Designing a minibinder against a nuclear transport factor 2 family protein

The target is a nuclear transport factor 2 family protein from Alphaproteobacteria, or possibly one domain of it. Its site lies mostly across β-strands, where aliphatic and aromatic side chains sit among polar and acidic ones.

Target sequence: MLPDLETARRIAQAHCAAWTSREPDAVANRYAEQTTMGMNGNDPMTSKAEIAEMAGAFMADFPDLTLSLDSVLVAGRHMIYAWTFEGHHKESFNPVCFSGWEEWDLDDDLKVTKSLGWYDVADYERQVAGT

The starting design is a helical minibinder of 94 residues: RESREEREEVERLLAEARRGKVKDPEKPKEFLRRRVREIREAGGEVPEDVLEYVEEAIELLDEGLGSAKSRFFFAFLLVWSLLKLDELLEEARR

Backbone model:
Amino acid sequence: MLPDLETARRIAQAHCAAWTSREPDAVANRYAEQTTMGMNGNDPMTSKAEIAEMAGAFMADFPDLTLSLDSVLVAGRHMIYAWTFEGHHKESFNPVCFSGWEEWDLDDDLKVTKSLGWYDVADYERQVAGT
Amino acid sequence: RESREEREEVERLLAEARRGKVKDPEKPKEFLRRRVREIREAGGEVPEDVLEYVEEAIELLDEGLGSAKSRFFFAFLLVWSLLKLDELLEEARR
Repeated sequence: MLPDLETARRIAQAHCAAWTSREPDAVANRYAEQTTMGMNGNDPMTSKAEIAEMAGAFMADFPDLTLSLDSVLVAGRHMIYAWTFEGHHKESFNPVCFSGWEEWDLDDDLKVTKSLGWYDVADYERQVAGT
Repeated sequence: RESREEREEVERLLAEARRGKVKDPEKPKEFLRRRVREIREAGGEVPEDVLEYVEEAIELLDEGLGSAKSRFFFAFLLVWSLLKLDELLEEARR
């Protein structure tokens, strides 16, 4: 089944809501049983358990995080969405507000089988540090 | 059809676009324009909304990549344009 733009927007909105719920398994449940997720060109995570652990680490560091959808496009079973992450670091209370984008390959059940995410790591690190 | 060299070029352009670090902006501009032409020569059409996004990606390439916002929109639009035009070309040749 090929998602149209309306469906892709709903999928991306649900993904952002899962992050904003700050429940790691809600994020991982968006992914297929066989899946990969790469961030910023690093070696990919290769399981839902690793994805849940990654999400949990962000949620622990930013207990008030929200993820919002900025835009979405779709080409076949490949969708791309842009997001904004906001929160305050748990220890320093420094605010972060940074944007990025993620692209997905989807299976027939519209679960993510491959994900690549990108954001400005230096900008993120600067905000966390308060500089 | 698509040569090994051309497929390797697409992969390089995608990698550069994803990182927002395009070494030679004329190459992706030429590639995008060539794909549009190839689709039409194969009897396909490029929808108007797709053309608008492709032209926006070309405009961002012309402006340079001086700001983080420009790099973000560039990467987003260029990656999508490359993938969407590949989809449309495959459909036209089917």

All structures and binding changes here are computed predictions, not measurements.

1. Arg1→Ser changes the binder's first residue, which has no steady contact with the target. Would it be worth keeping? Not especially; predicted binding barely changes. Serine finds no lasting partner either, and Arg1 stays.

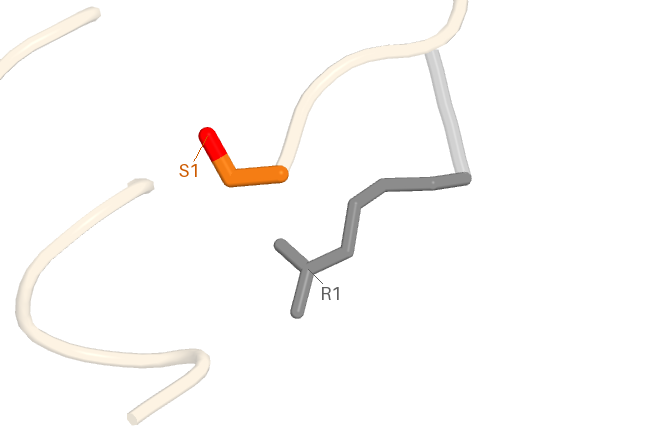
Arg1→Ser, with the old side chain gray and the new orange; target residues, blue in close-ups, are too distant to appear. Here and below, any dashes link polar atoms that lie close in one sampled model; some don't hold up in repeat predictions, and the text doesn't count them.

2. Val79→Tyr enlarges a residue on the binder's fourth helix that rests against target Ile80 and Trp101. Is predicted binding worse or better? Worse, so valine stays. The variant cannot be placed reliably on the target, perhaps because the ring lacks room.

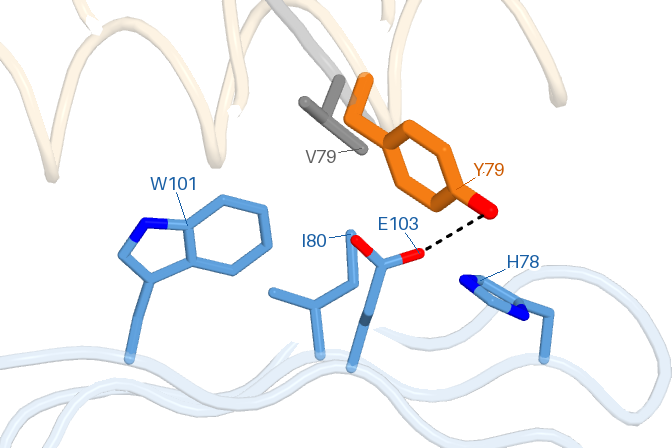
Val79→Tyr beside target His78, Ile80, Trp101 and Glu103.

3. Trp80→His, on the same helix, replaces a residue that touches target Leu73 and Ile80 and hydrogen-bonds to the backbone of target Val74. What is the expected effect on binding? It is likely impaired, and tryptophan stays. No dependable arrangement emerges; the smaller, more polar ring probably covers this hydrophobic patch poorly.

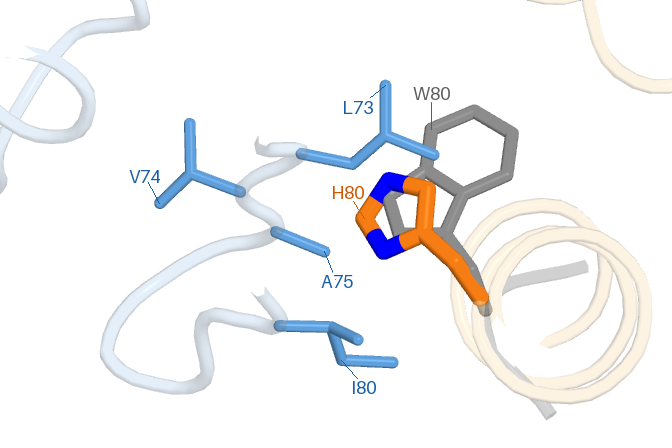
Trp80→His with target Leu73, Val74, Ala75 and Ile80.

4. Arg18→Phe/Phe76→Asp alters two binder helices. Arg18, on the first, forms a salt bridge with target Glu103 and lies against target Trp101, Leu116 and Trp118. Phe76, on the fourth, contacts target Ser71, Leu73, Ile80, Tyr81 and Ala82. Is this variant predicted to out-bind the running best? No, it falls far short and is dropped. Its placement is uncertain. Losing the salt bridge and burying a charge could both be costly, but the trial cannot separate them.

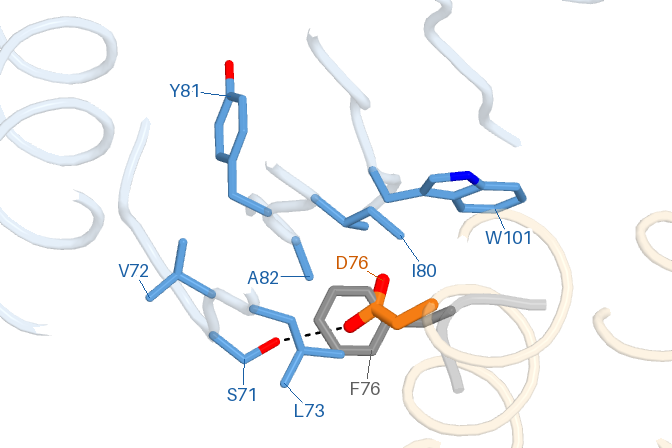
Phe76→Asp among target residues including Leu73, Ile80, Tyr81 and Ala82.

5. Ala75→Leu/Phe76→Trp enlarges two binder neighbours: Ala75 touches target Trp101, and Phe76 covers the patch around target Leu73 and Ile80. Would the pair be worth adopting? No, predicted binding declines, and the model settles on no clear complex. Both side chains remain hydrophobic, so crowding by either is a plausible cause.

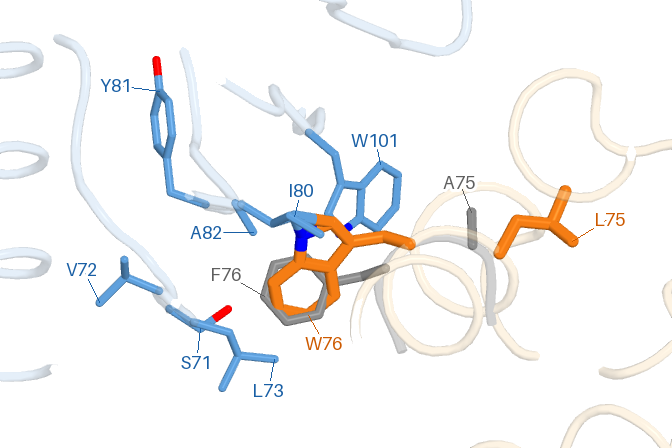
Ala75→Leu/Phe76→Trp near target Leu73, Ile80, Ala82 and Trp101.

6. Arg18→Glu/Val79→Phe reverses the charge facing target Glu103 and puts a ring where valine meets target Ile80 and Trp101. Is modelled binding worse or better? Far worse, and neither mutation is kept. With no trustworthy structure to inspect, charge repulsion and crowding both remain possible explanations.

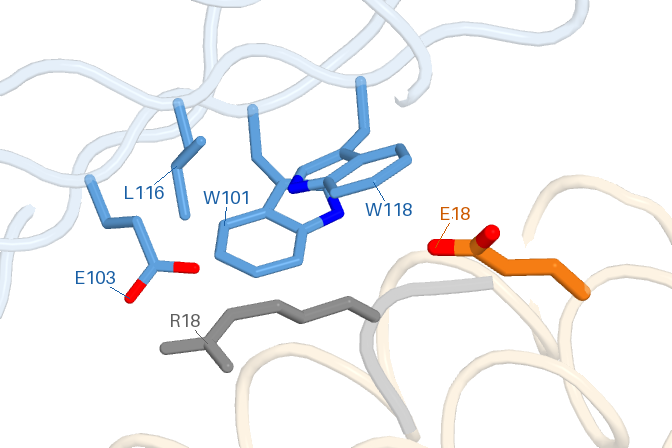
Arg18→Glu, overlaid on the earlier pose, with target Trp101, Glu103, Leu116 and Trp118.

7. Val79→Leu adds a single carbon to the side chain touching target Ile80 and Trp101. How is binding expected to compare with the running best? It is likely much impaired, so valine remains. The binder's position is again unresolved. Leucine fares worse than the larger tyrosine, suggesting that shape matters as well as size.

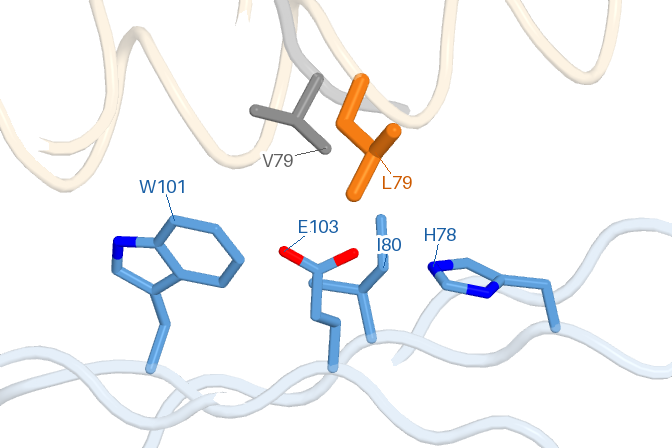
Val79→Leu beside target His78, Ile80, Trp101 and Glu103.

8. Leu83→Tyr changes a fourth-helix residue that leans on target His78. Can this variant out-bind the running best? Yes, in the prediction it can, and it becomes the running best. Tyrosine still meets His78, and its flat ring may suit the imidazole better. Elsewhere, binder Arg18 loses its packing against target Glu103, and binder Val79 its contact with target Ile80.

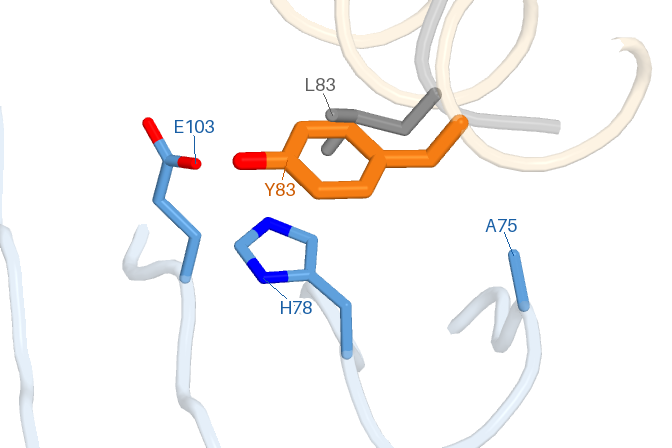
Leu83→Tyr with target Ala75, His78 and Glu103.

9. Ala75→Tyr/Lys84→Tyr adds two rings to the fourth helix, where binder Ala75 touches target Trp101 and binder Lys84 touches the target's own Ala75. Would they be worth keeping? No, predicted binding declines sharply. No reliable complex emerges; either ring might obstruct the helix's approach.

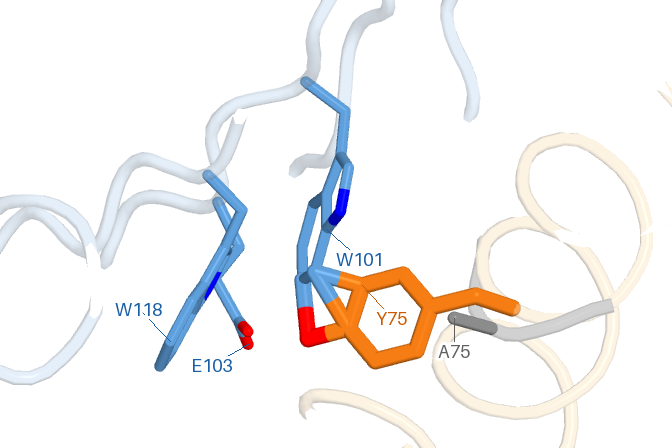
Binder Ala75→Tyr near target Trp101, Glu103 and Trp118.

10. Val79→Leu returns, now alongside binder Tyr83, in a design where valine contacts only target Trp101. Is predicted binding worse or better? Far worse, and valine stays. The variant again has no well-defined placement, suggesting that leucine fits poorly whether binder position 83 holds leucine or tyrosine.

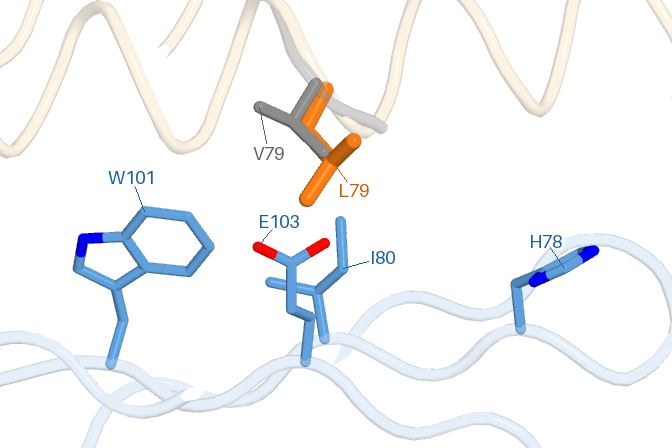
Val79→Leu with target His78, Ile80, Trp101 and Glu103.

11. Ala75→Trp replaces the binder's methyl group against target Trp101 with a double ring. What should be expected for binding? It is likely impaired, and the mutation is dropped. The new side chain still touches Trp101 but gains no other partner, so its bulk may simply hinder close packing.

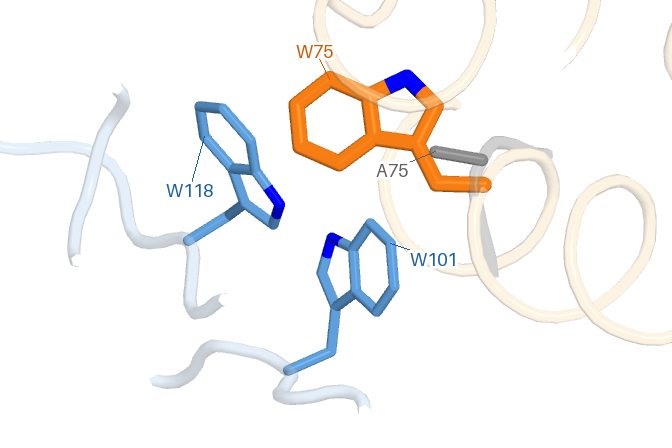
Binder Ala75→Trp beside target Trp101 and Trp118.

12. Phe72→Gln puts a polar amide on the fourth helix in place of a ring resting on target Trp101. Is it predicted to out-bind the running best? Yes, by a wide margin, and it is carried forward. Glutamine contacts both Gly100 and Trp101 of the target. A slender, flexible side chain may suit the accessible backbone around that glycine better than a rigid hydrophobic ring.

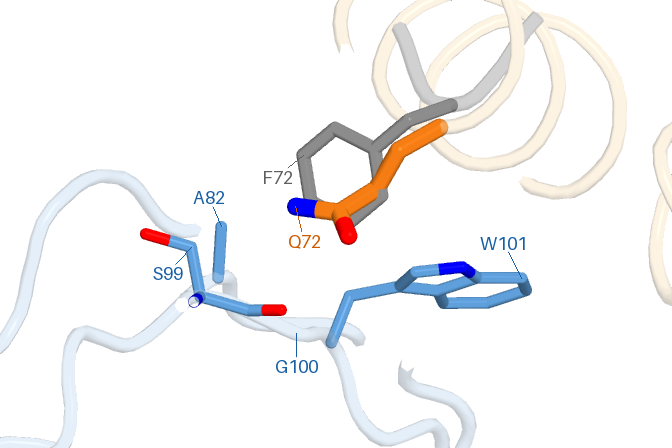
Phe72→Gln with target Ala82, Ser99, Gly100 and Trp101.

13. Gln72→His exchanges that amide, lying against target Gly100 and Trp101, for a polar ring. Would it be worth adopting? No, computed binding declines. Histidine keeps target Trp101 and reaches Tyr119 but leaves Gly100. Polarity alone seems insufficient; glutamine's shape or flexibility probably matters too.

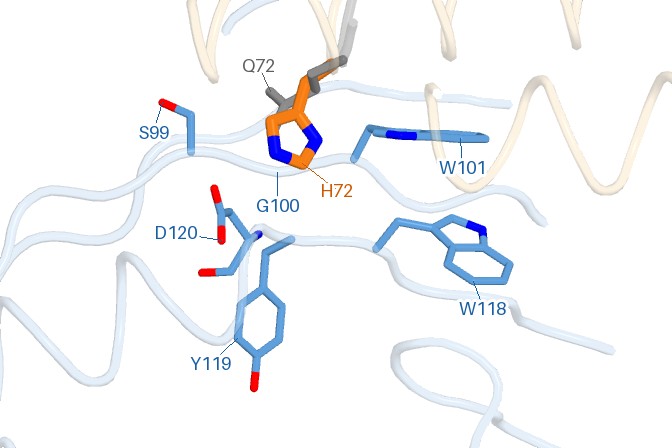
Gln72→His among target residues including Gly100, Trp101 and Tyr119.

14. Val79→Asn makes a small binder residue touching target Trp101 polar. Is predicted binding worse or better? Neither; it is about the same, and valine stays. Asparagine keeps that contact and hydrogen-bonds to target His78 and Glu103, while binder Gln72 loses target Gly100 and binder Phe76 loses target Val72. The new bonds may only offset those losses and the cost of removing water from an amide.

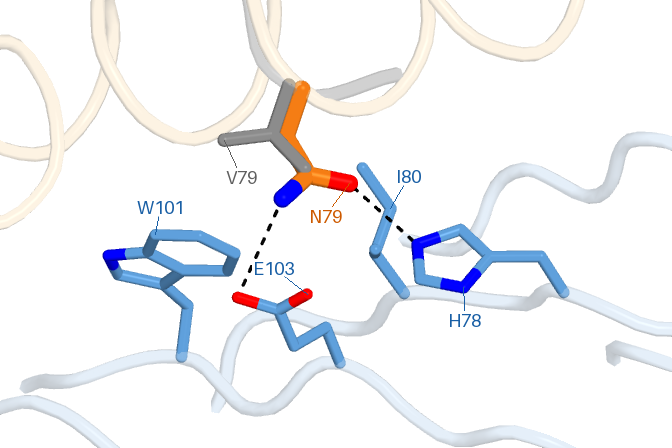
Val79→Asn beside target His78, Ile80, Trp101 and Glu103.

15. Ala68→Ile/Ala75→Gly enlarges one fourth-helix alanine, which just grazes target Asp120, and trims another, which rests on target Trp101. What is the expected effect on binding? It is likely improved, and both mutations join the running best. Ile68 lies against target Asp120 and Asp123, while Gly75 only brushes Trp101. Binder Gln72 trades its contact with target Gly100 for a hydrogen bond to the backbone of target Ser99. Binder Val79 gains target Ile80 and Glu103, and binder Trp80 loses target Ile80. The helix may be settling differently, but neither mutation can be credited alone.

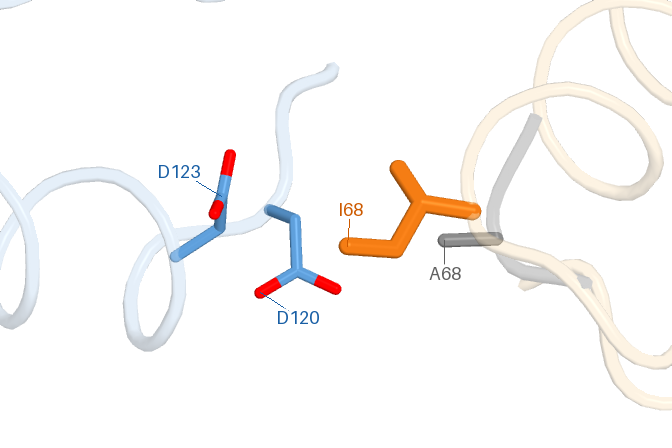
Ala68→Ile with target Asp120 and Asp123.

16. Arg18→Met removes the charge from the binder residue that pairs with target Glu103 and lies against target Trp101 and Trp118. Can it out-bind the running best in the model? No, it falls far short, and arginine stays. Methionine touches target Trp118 and Tyr119. Binder Glu11 and Leu14 now meet target Leu116 and Trp101 respectively, and binder Arg7 nears the like-charged target Lys114. The lost salt bridge probably helps position the first helix.

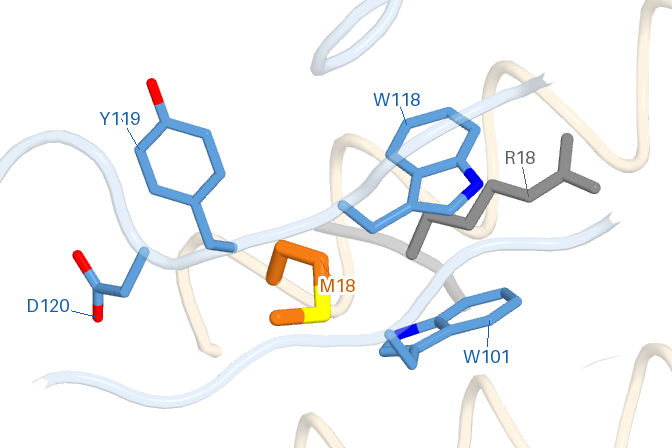
Arg18→Met, with the old binder overlaid on the new pose, near target Trp101, Trp118, Tyr119 and Asp120.

The overall best design carries Ala68→Ile/Phe72→Gln/Ala75→Gly/Leu83→Tyr. It is predicted to bind far better than the start, and its interface is modelled with confidence.

Final sequence: RESREEREEVERLLAEARRGKVKDPEKPKEFLRRRVREIREAGGEVPEDVLEYVEEAIELLDEGLGSIKSRQFFGFLLVWSLYKLDELLEEARR

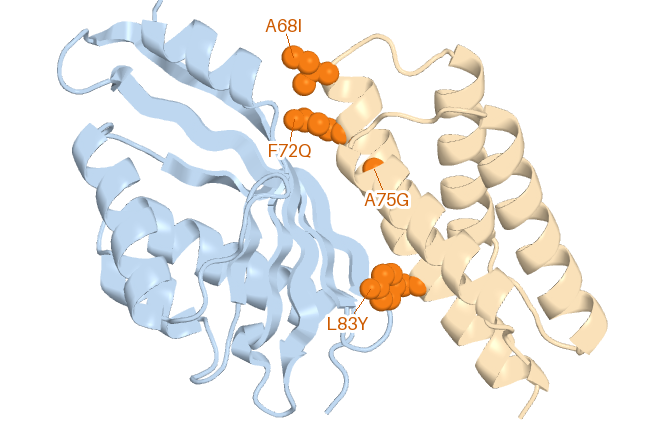
The final complex, with the target pale blue, the binder pale orange and the side chains that differ from the start as orange spheres.

The predictions favor a binder with a hydrophobic centre and well-placed polar partners. Binder Phe76 and Trp80 cover the patch around target Leu73, supported by binder Tyr53, and Trp80 also bonds to the backbone of target Val74. Binder Arg18 supplies a positive charge for target Glu103, while a flexible glutamine at binder position 72 suits target Ser99 and Trp101. Tyrosine is preferred to leucine at binder position 83, against target His78. Nearby, binder Lys84 and Glu87 contact target Ala75 and Gly76, though neither is tested alone.

Facing target Trp101, the predictions favor compact side chains: valine or asparagine at binder position 79, and alanine at 75 or, better, glycine there together with isoleucine at 68. They disfavor bulk at 75, leucine or rings at 79, a ring in place of Gln72, histidine at 80, and loss of the charge at 18. Replacements for Phe76 fare poorly too, although each comes with a second mutation that could be responsible.